Side-chain requirements of a minibinder against Mediator subunit 21

The site studied on Mediator of RNA polymerase II transcription subunit 21, from Didymosphaeriaceae, posed a problem of mixed chemistry. Its largely helical surface set aliphatic and aromatic side chains among acidic and basic ones, so a binder had to cover nonpolar patches while accommodating the charges beside them. No binding was measured; all structures and effects described here were computational predictions.

The target sequence was: MAPPPVFRGETTLTTIQTIDQLTTRVHELFQQAFDLYHDSKHAIVASERENASLQLRVLSETLQKDIAGQQEVSASLNVTDVAEVHVTAGYTKDEAVIRAKEDLAGLSRRIETIERLISKIVAEMVYGNFSQ

The starting binder, of 89 residues, was: MKKSKFYNEMTEEEKKRFDRLYEKFKKFAEENPKPYSLFGPSPYSGPAMDIKDFYKAVFSYMGEGSGFTDEDREDLEMFQAQYQYRKNR

Predicted structure:
């Protein structure tokens, strides 16, 4: 007996779970960078700020790598695949397409936002005037 | 606006930015009462939701044409990060 066809929605849901895990990792790394930045912003010793700047650059490099990884997996999703998940959940095709577009756009927007924020934080710590 | 410890510890500038963002989300949620996202919590937990769920719900709806700017999105991420920073202290 041939096995039934793989439900495409299950494959899409597994990819969504992977993307959610990668996005969570990106957010966790951003949180570490934010915490370092926030603590360092109140440091009065220049050598401590310089050390924090180096640590933040390392975190930023790791974060950029993880962002790229998340974006690569996210590129395997399209509106049609995500919409099929919504149709399975009972939405009309038109509603499902709208929801799928919002899901993908929201995901993309969050990653792009974190990328911009880490760039601004790094620039502020490296080029900002902390005690002059 | 908010009576939480997190809100009360904000600077006046932070409160102004948070209040503006919160009102935008309320308006968006009222105009979009049915949204369901595969990447975030259900919006049906609306006004009673925890501050962290508020941030996740807002990101679920910040697609093109939502009326949220890049600055709004940056503020959401910064407030979420600030909330977590203070919670861990």
């Amino acid at each position: 007996m041939a096995p039934p066809p793989v439900f495409r929605g299950e494959t899409t849901l597994t990819t969504i779970q992977t993307i959610d895990q990668l996005t969570t990792r990106v957010h966790e790394l951003f949180q570490q960078a934010f915490d370092l930045y926030h603590d360092s912003k109140h440091a009065i010793v220049a050598s401590e700020r310089e050390n924090a700047s180096l640590q933040l650059r390392v975190l930023s490099e790791t974060l950029q790598k993880d962002i790229a990884g998340q974006q690569e997996v996210s590129a395997s999703l399209n509106v049609t695949d995500v919409a099929e998940v919504h149709v399975t959940a009972g939405y009309t095709k038109d509603e499902a397409v709208i929801r799928a577009k919002e899901d993908l756009a929201g995901l993309s927007r969050r990653i792009e936002t974190i990328e911009r924020l880490i760039s601004k934080i790094v620039a502020e710590m490296v080029y900002g005037n902390f005690s002059q | 606006m908010k009576k939480s410890k997190f809100y009360n510890e904000m600077t006046e500038e932070e409160k102004k930015r948070f209040d503006r963002l919160y009102e935008k989300f309320k308006k968006f949620a009222e105009e979009n009462p049915k949204p369901y996202s595969l990447f975030g919590p259900s919006p049906y937990s609306g006004p009673a939701m925890d501050i962290k769920d508020f941030y996740k719900a807002v990101f679920s709806y910040m697609g093109e044409g939502s009326g949220f700017t890049d600055e709004d999105r940056e503020d959401l991420e910064m407030f979420q990060a600030q909330y977590q920073y203070r919670k861990n202290r």

Each variant carried a pair of changes to the binder and was compared with the baseline, the best design up to that point.

After changing tyrosine 36 to phenylalanine and glutamate 64 to phenylalanine, predicted affinity decreased sharply. Binder Tyr36 had only grazed target Arg99 and Asp103, whereas Glu64 had formed a salt bridge with target Arg109. Phenylalanine cannot supply that charge, a possible cause, but the variant had no reliable pose to examine.

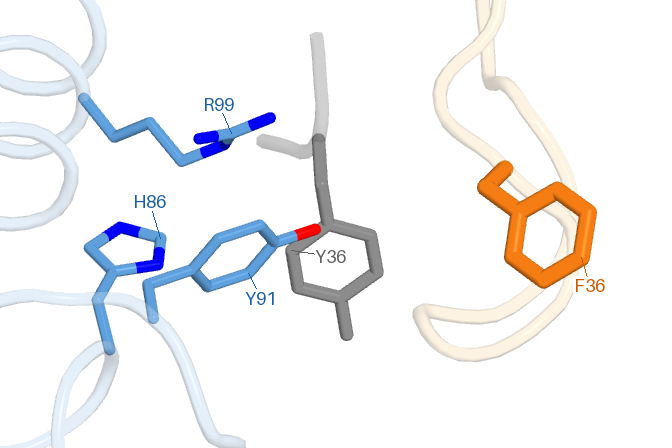
Tyrosine 36 to phenylalanine, overlaid on the earlier pose near target His86, Tyr91 and Arg99, with the old side chain gray, the new one orange and target residues blue. Dashes in these pictures mark polar contacts in a single prediction; the discussion ignores those that don't recur across predictions.

Predicted affinity for the variant with proline 35 to aspartate and tyrosine 85 to phenylalanine went down steeply. Binder Pro35 had made no lasting contact, but Tyr85 had packed along target Phe34 and Asp35 and hydrogen-bonded to His38 and Asp39. No dependable pose emerged; the missing hydroxyl may have mattered, as may the loop's loss of a rigid proline.

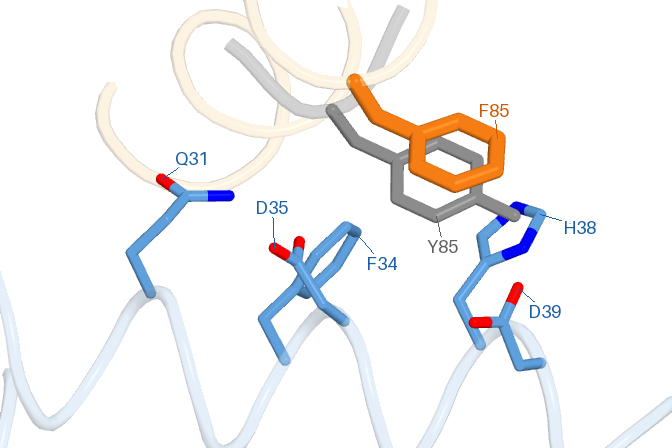
Tyrosine 85 to phenylalanine, overlaid on the earlier pose beside target Phe34, Asp35, His38 and Asp39.

With leucine 38 to isoleucine and glutamate 74 to arginine, one would expect much weaker binding than for the baseline. Binder Leu38 had rested against target Ile16, Val85, His86 and Asp103, while Glu74 had paired with Arg116 and Lys120. The variant could not be placed with confidence, plausibly because arginine brought a positive charge toward those basic residues.

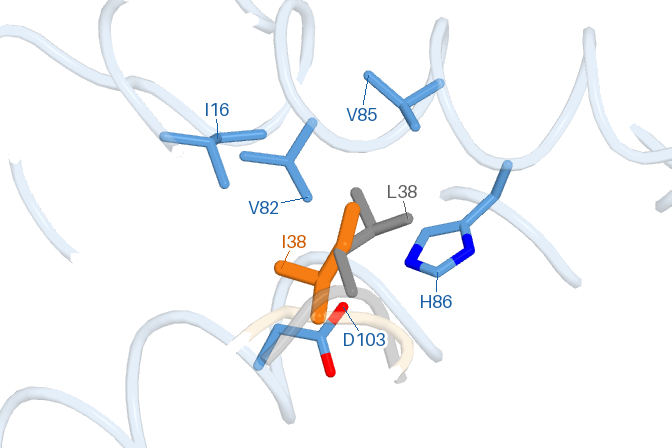
Leucine 38 to isoleucine, with target Ile16, Val85, His86 and Asp103.

Changing glutamate 77 to tyrosine and glutamine 80 to tryptophan was predicted to make binding tighter. Binder Tyr77 gave up the glutamate's salt bridge to target Arg110, but retained packing on Thr113, Ile114 and Leu117, lay against Arg110 and His27, and hydrogen-bonded to His27. A ring with a polar tip appeared to suit this partly nonpolar patch. Binder Trp80 only brushed target Gln31, although its share was not isolated. Both changes entered the baseline.

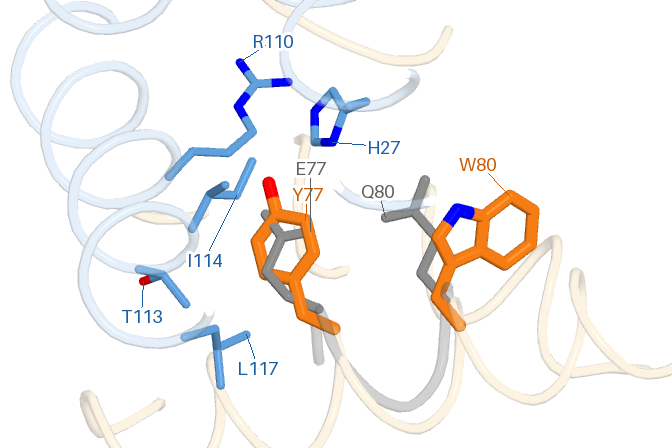
Glutamate 77 to tyrosine and glutamine 80 to tryptophan, with target His27, Arg110, Thr113, Ile114 and Leu117.

Glycine 40 to phenylalanine and glutamine 82 to glutamate yielded a far looser binder in the prediction. Binder Glu82 stayed on target Phe34 and added a hydrogen bond to His38, but Phe40 found no stable partner where glycine had skimmed target Asp20 and Arg110. The pose shifted, and binder Leu38 lost its contacts with target Val85 and His86 and its backbone hydrogen bond to Asp103.

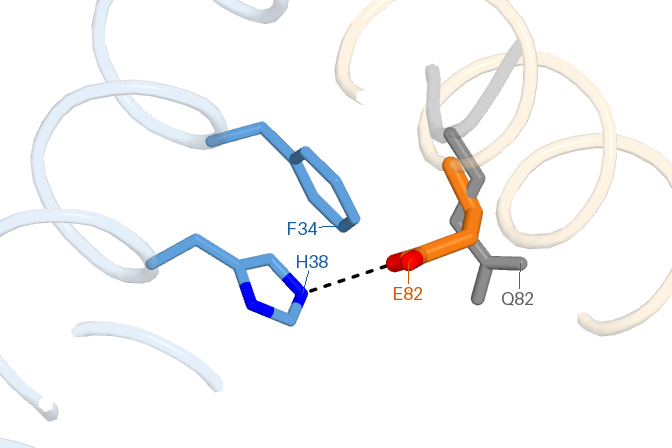
Glutamine 82 to glutamate, with target Phe34 and His38.

Following phenylalanine 28 to tyrosine together with glycine 40 to phenylalanine, computed affinity decreased greatly. Neither new side chain engaged the target consistently, the pose moved, and binder Leu38 lost the same contacts as before. This recurrence suggested that a ring in place of the small, flexible glycine disturbed the loop.

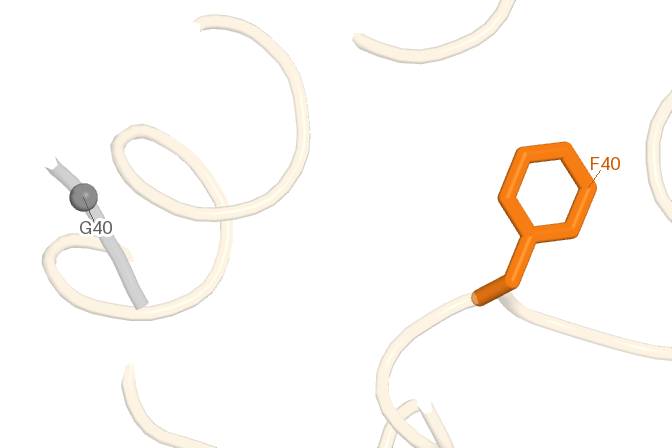
Glycine 40 to phenylalanine, with the old binder overlaid on the new pose and no target residue near enough to draw.

Predicted affinity for the variant with glutamate 74 to glutamine and tyrosine 85 to asparagine fell far below the baseline. No trustworthy pose was obtained. Glutamine lacks the charge that had paired with target Arg116 and Lys120, and asparagine lacks the ring and reach that had spanned target Phe34 to Asp39; either loss could have been responsible.

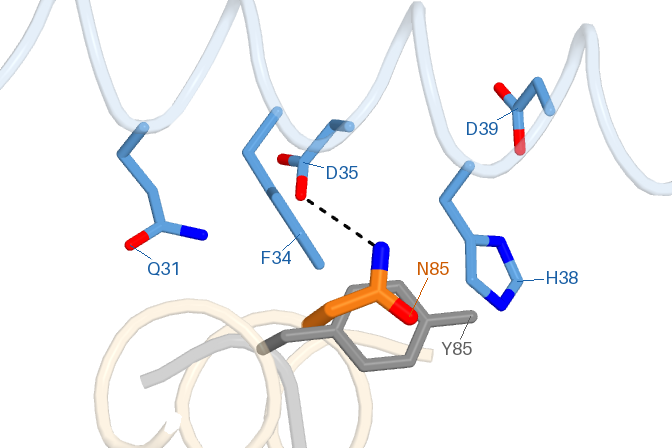
Tyrosine 85 to asparagine, with target Gln31, Phe34, Asp35, His38 and Asp39.

Given phenylalanine 39 to valine and glycine 63 to asparagine, one would expect binding about as tight as the baseline's. Binder Phe39 had nestled among target Ile16, Ile19, Leu77, Leu104 and Leu107, whereas valine merely grazed Ile19. Binder Asn63 gained a hydrogen bond to target Asp103, and Met78 and Ala81 reached target Phe30, perhaps compensating. The baseline was retained.

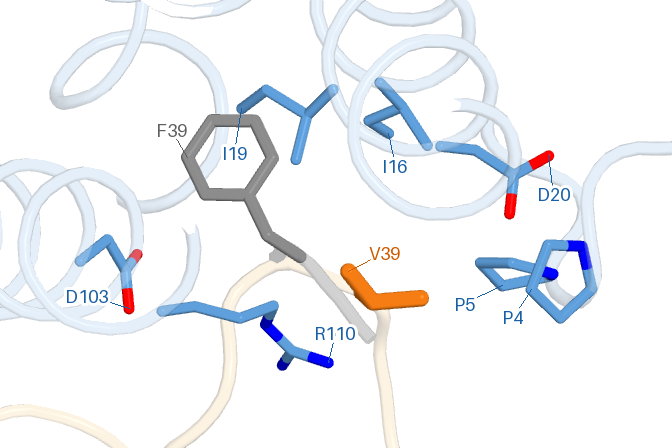
Phenylalanine 39 to valine, with target Ile16, Ile19, Asp103 and Arg110.

Introducing leucine 38 to isoleucine and tyrosine 77 to leucine made little predicted difference to binding, and neither was kept. Binder Ile38 packed on target Ile16, Val82, Val85 and Asp103, and its tolerance here cast suspicion on Arg74 in the earlier pairing. Binder Leu77 covered target Phe30, Thr113, Ile114 and Leu117, while Tyr55 took over the hydrogen bond to target His27.

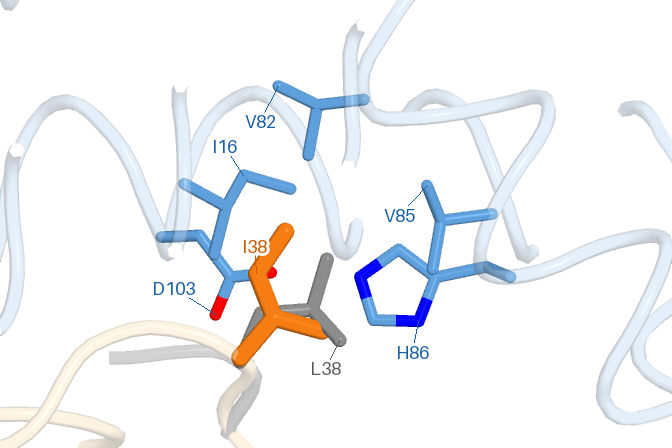
Leucine 38 to isoleucine, with target Ile16, Val82, Val85, His86 and Asp103.

Phenylalanine 39 to leucine and arginine 89 to tyrosine yielded a binder modelled as looser. Binder Leu39 kept a backbone hydrogen bond to target Arg110 but no longer reached Ile16, Ile19 or Leu77. Binder Tyr89 replaced a salt bridge to target Asp39 with no lasting contact. Since valine had been tolerated at position 39, reduced size alone was an unconvincing explanation.

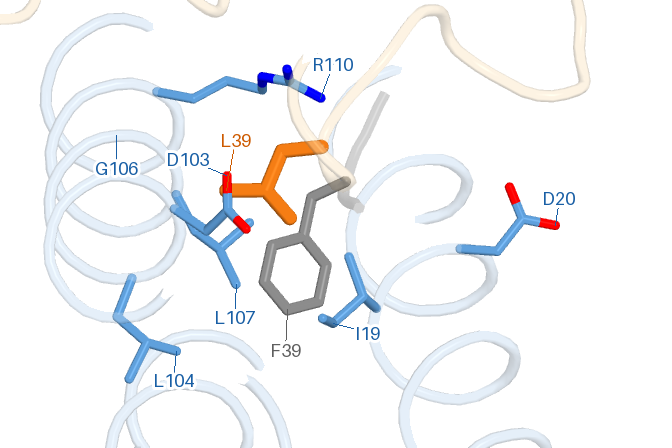
Phenylalanine 39 to leucine, with target Ile19, Asp103, Gly106, Leu107 and Arg110.

After glutamate 64 to tyrosine and glycine 65 to histidine, predicted affinity was essentially maintained. Binder Glu64 had only skimmed target Glu102 and Arg109 in this baseline, tyrosine did likewise, and position 65 remained unengaged. Neither change was adopted, and their tolerance weakened the case that charge at position 64 was essential.

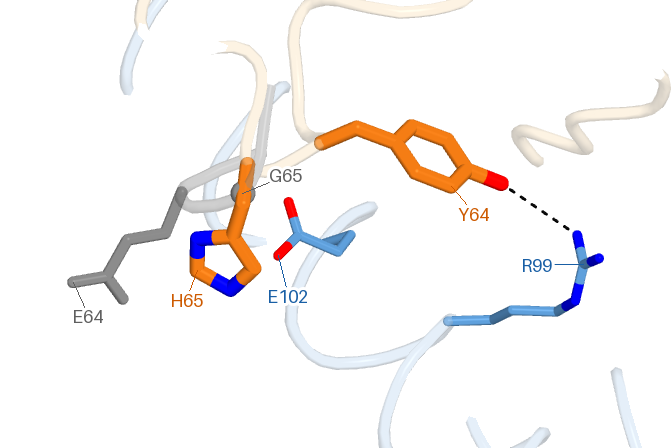
Glutamate 64 to tyrosine and glycine 65 to histidine near target Arg99 and Glu102, with the old binder overlaid on the new pose.

Predicted affinity for the variant with phenylalanine 39 to glycine and alanine 81 to glycine stayed about the same, leaving the baseline in place. Binder Gly39 made backbone hydrogen bonds to target Thr23 and Arg110, and Gly81 kept one to Gln31. Yet their side-chain packing vanished, as did the salt bridge from binder Arg89 to target Asp39. The contacts did not explain why this cost so little.

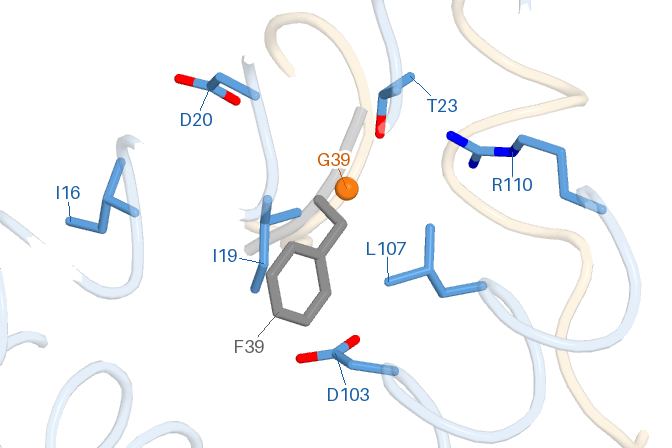
Phenylalanine 39 to glycine, with target Ile16, Ile19, Thr23, Leu107 and Arg110.

With glycine 40 to tyrosine and glutamine 82 to phenylalanine, one would expect weaker binding. Binder Phe82 packed on target His38 as well as Phe34, but Tyr40 found no partner, and Leu38 lost touch with target His86 and Asp103. An aromatic residue at position 40 had again accompanied a rearranged loop interface.

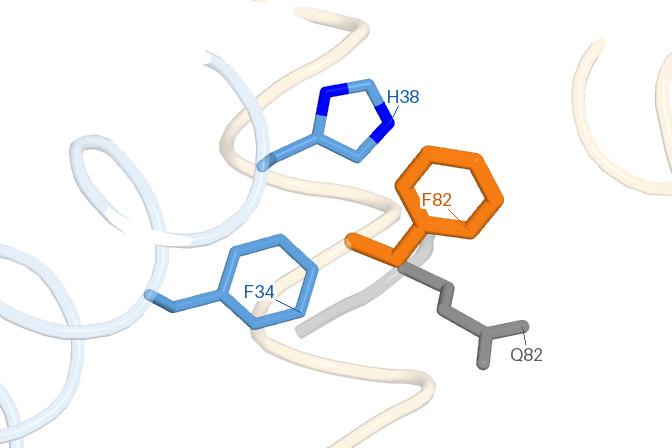
Glutamine 82 to phenylalanine, with target Phe34 and His38.

Changing tyrosine 55 to phenylalanine and leucine 76 to isoleucine was predicted to make binding much tighter. Neither new residue contacted the target steadily, and binder Tyr55 had only brushed target His27. Elsewhere, binder Phe28 packed on target Glu102, the Pro33 backbone hydrogen-bonded to Arg99, and Lys34 formed a salt bridge with Asp103, which binder Leu38 released. The effect was presumably indirect, perhaps through internal packing that repositioned the loop. Both changes were carried into the baseline.

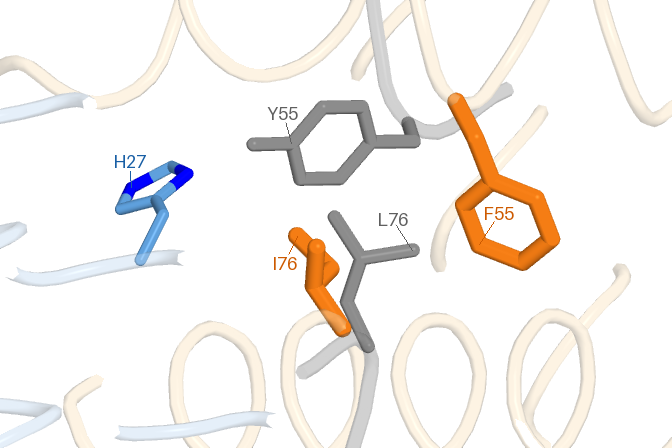
Tyrosine 55 to phenylalanine and leucine 76 to isoleucine, with target His27.

Phenylalanine 39 to tyrosine and alanine 81 to lysine yielded a binder predicted to be far looser. It had no reliable pose. A hydroxyl may have been unwelcome among target Ile16, Ile19 and Leu107, or lysine too large where alanine had sat against target Gln31 and Phe34.

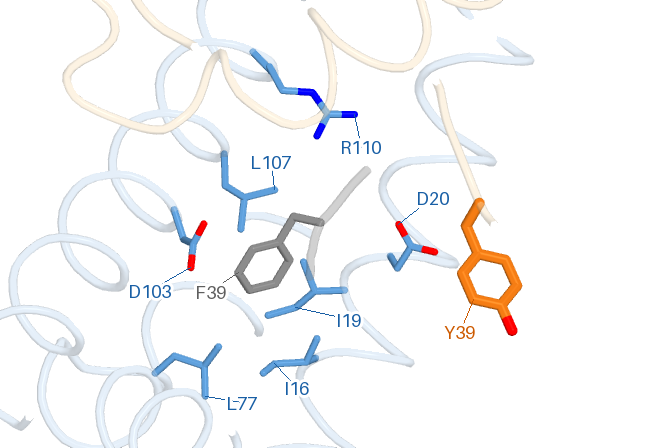
Phenylalanine 39 to tyrosine, overlaid on the earlier pose among target Ile16, Ile19, Leu77 and Leu107.

Following lysine 34 to alanine and tyrosine 77 to histidine, computed affinity decreased. Binder Ala34 could not pair with target Asp103, and the contacts of binder Phe28 and Pro33 also disappeared. Binder His77 hydrogen-bonded to the backbone of target Arg110 and stayed on Thr113, Ile114 and Leu117, but lost His27 and Phe30. Either region might have accounted for the decline.

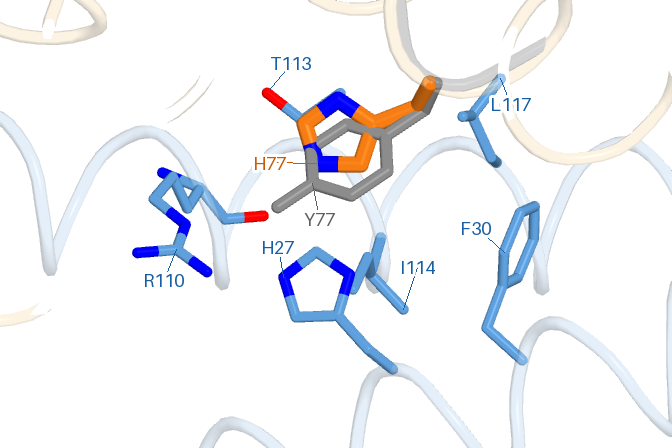
Tyrosine 77 to histidine, with target His27, Phe30, Arg110, Thr113, Ile114 and Leu117.

Predicted affinity for the variant with leucine 38 to arginine and arginine 89 to glutamate went down. Binder Arg38 only grazed target His86 and Asp103, where leucine had packed on Val85 and His86, and the contacts of binder Phe28, Pro33 and Lys34 were lost. Binder Glu89, now carrying the same charge as target Asp39, made no steady contact. Both new charges seemed poorly matched to their surroundings.

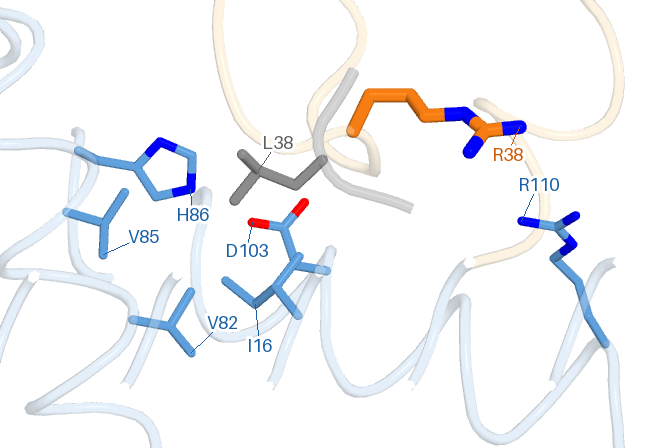
Leucine 38 to arginine, with target Val82, Val85, His86 and Asp103.

Given glutamate 74 to arginine and tyrosine 77 to phenylalanine, one would expect far weaker binding. Binder Arg74 left target Arg116 and Lys120 for a salt bridge with Glu124, while Phe77 lost His27 and moved toward Ile118 and Ile121. The pose shifted, and the contacts of binder Phe28, Pro33 and Lys34 disappeared. Charge reversal may have driven the helix along the target, although the missing hydroxyl could have contributed.

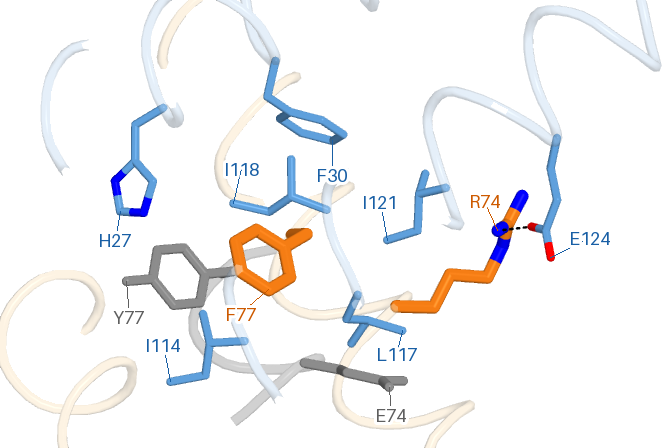
Glutamate 74 to arginine and tyrosine 77 to phenylalanine, with target His27, Phe30, Leu117, Ile121 and Glu124.

The best design combined glutamate 77 to tyrosine, glutamine 80 to tryptophan, tyrosine 55 to phenylalanine and leucine 76 to isoleucine. Its interface was modelled with confidence, and its predicted binding was far stronger than that of the starting binder.

Its sequence was: MKKSKFYNEMTEEEKKRFDRLYEKFKKFAEENPKPYSLFGPSPYSGPAMDIKDFFKAVFSYMGEGSGFTDEDREDIYMFWAQYQYRKNR

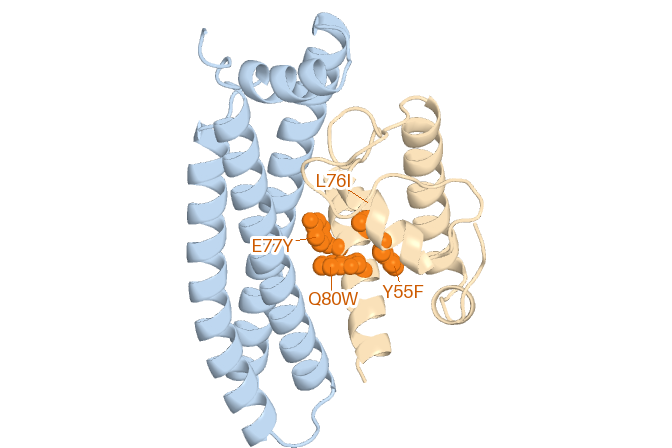
The final complex, with the target pale blue, the binder pale orange and side chains differing from the start as orange spheres.

Although pairing left individual contributions uncertain, the predictions favored a binder helix with an acid at position 74 facing target Arg116 and Lys120, and a tyrosine at 85 spanning target Phe34 to Asp39. At binder position 77 they favored tyrosine, covering target Ile114 and Leu117 while bonding to His27, with leucine a tolerable substitute. Binder Trp80 and the noncontacting pair Phe55 and Ile76 belonged to the preferred design, and arginine at 89 suited target Asp39.

In the binder loop, the predictions favored lysine at 34 opposite target Asp103, an aliphatic residue at 38 against target Val85, and glycine at 40. Binder Phe39 filled a nonpolar pocket but appeared dispensable. They disfavored aromatic bulk at binder position 40, removal or reversal of the charge at 74, loss of the tyrosine at 85, arginine at 38, and the combination of tyrosine at 39 with lysine at 81.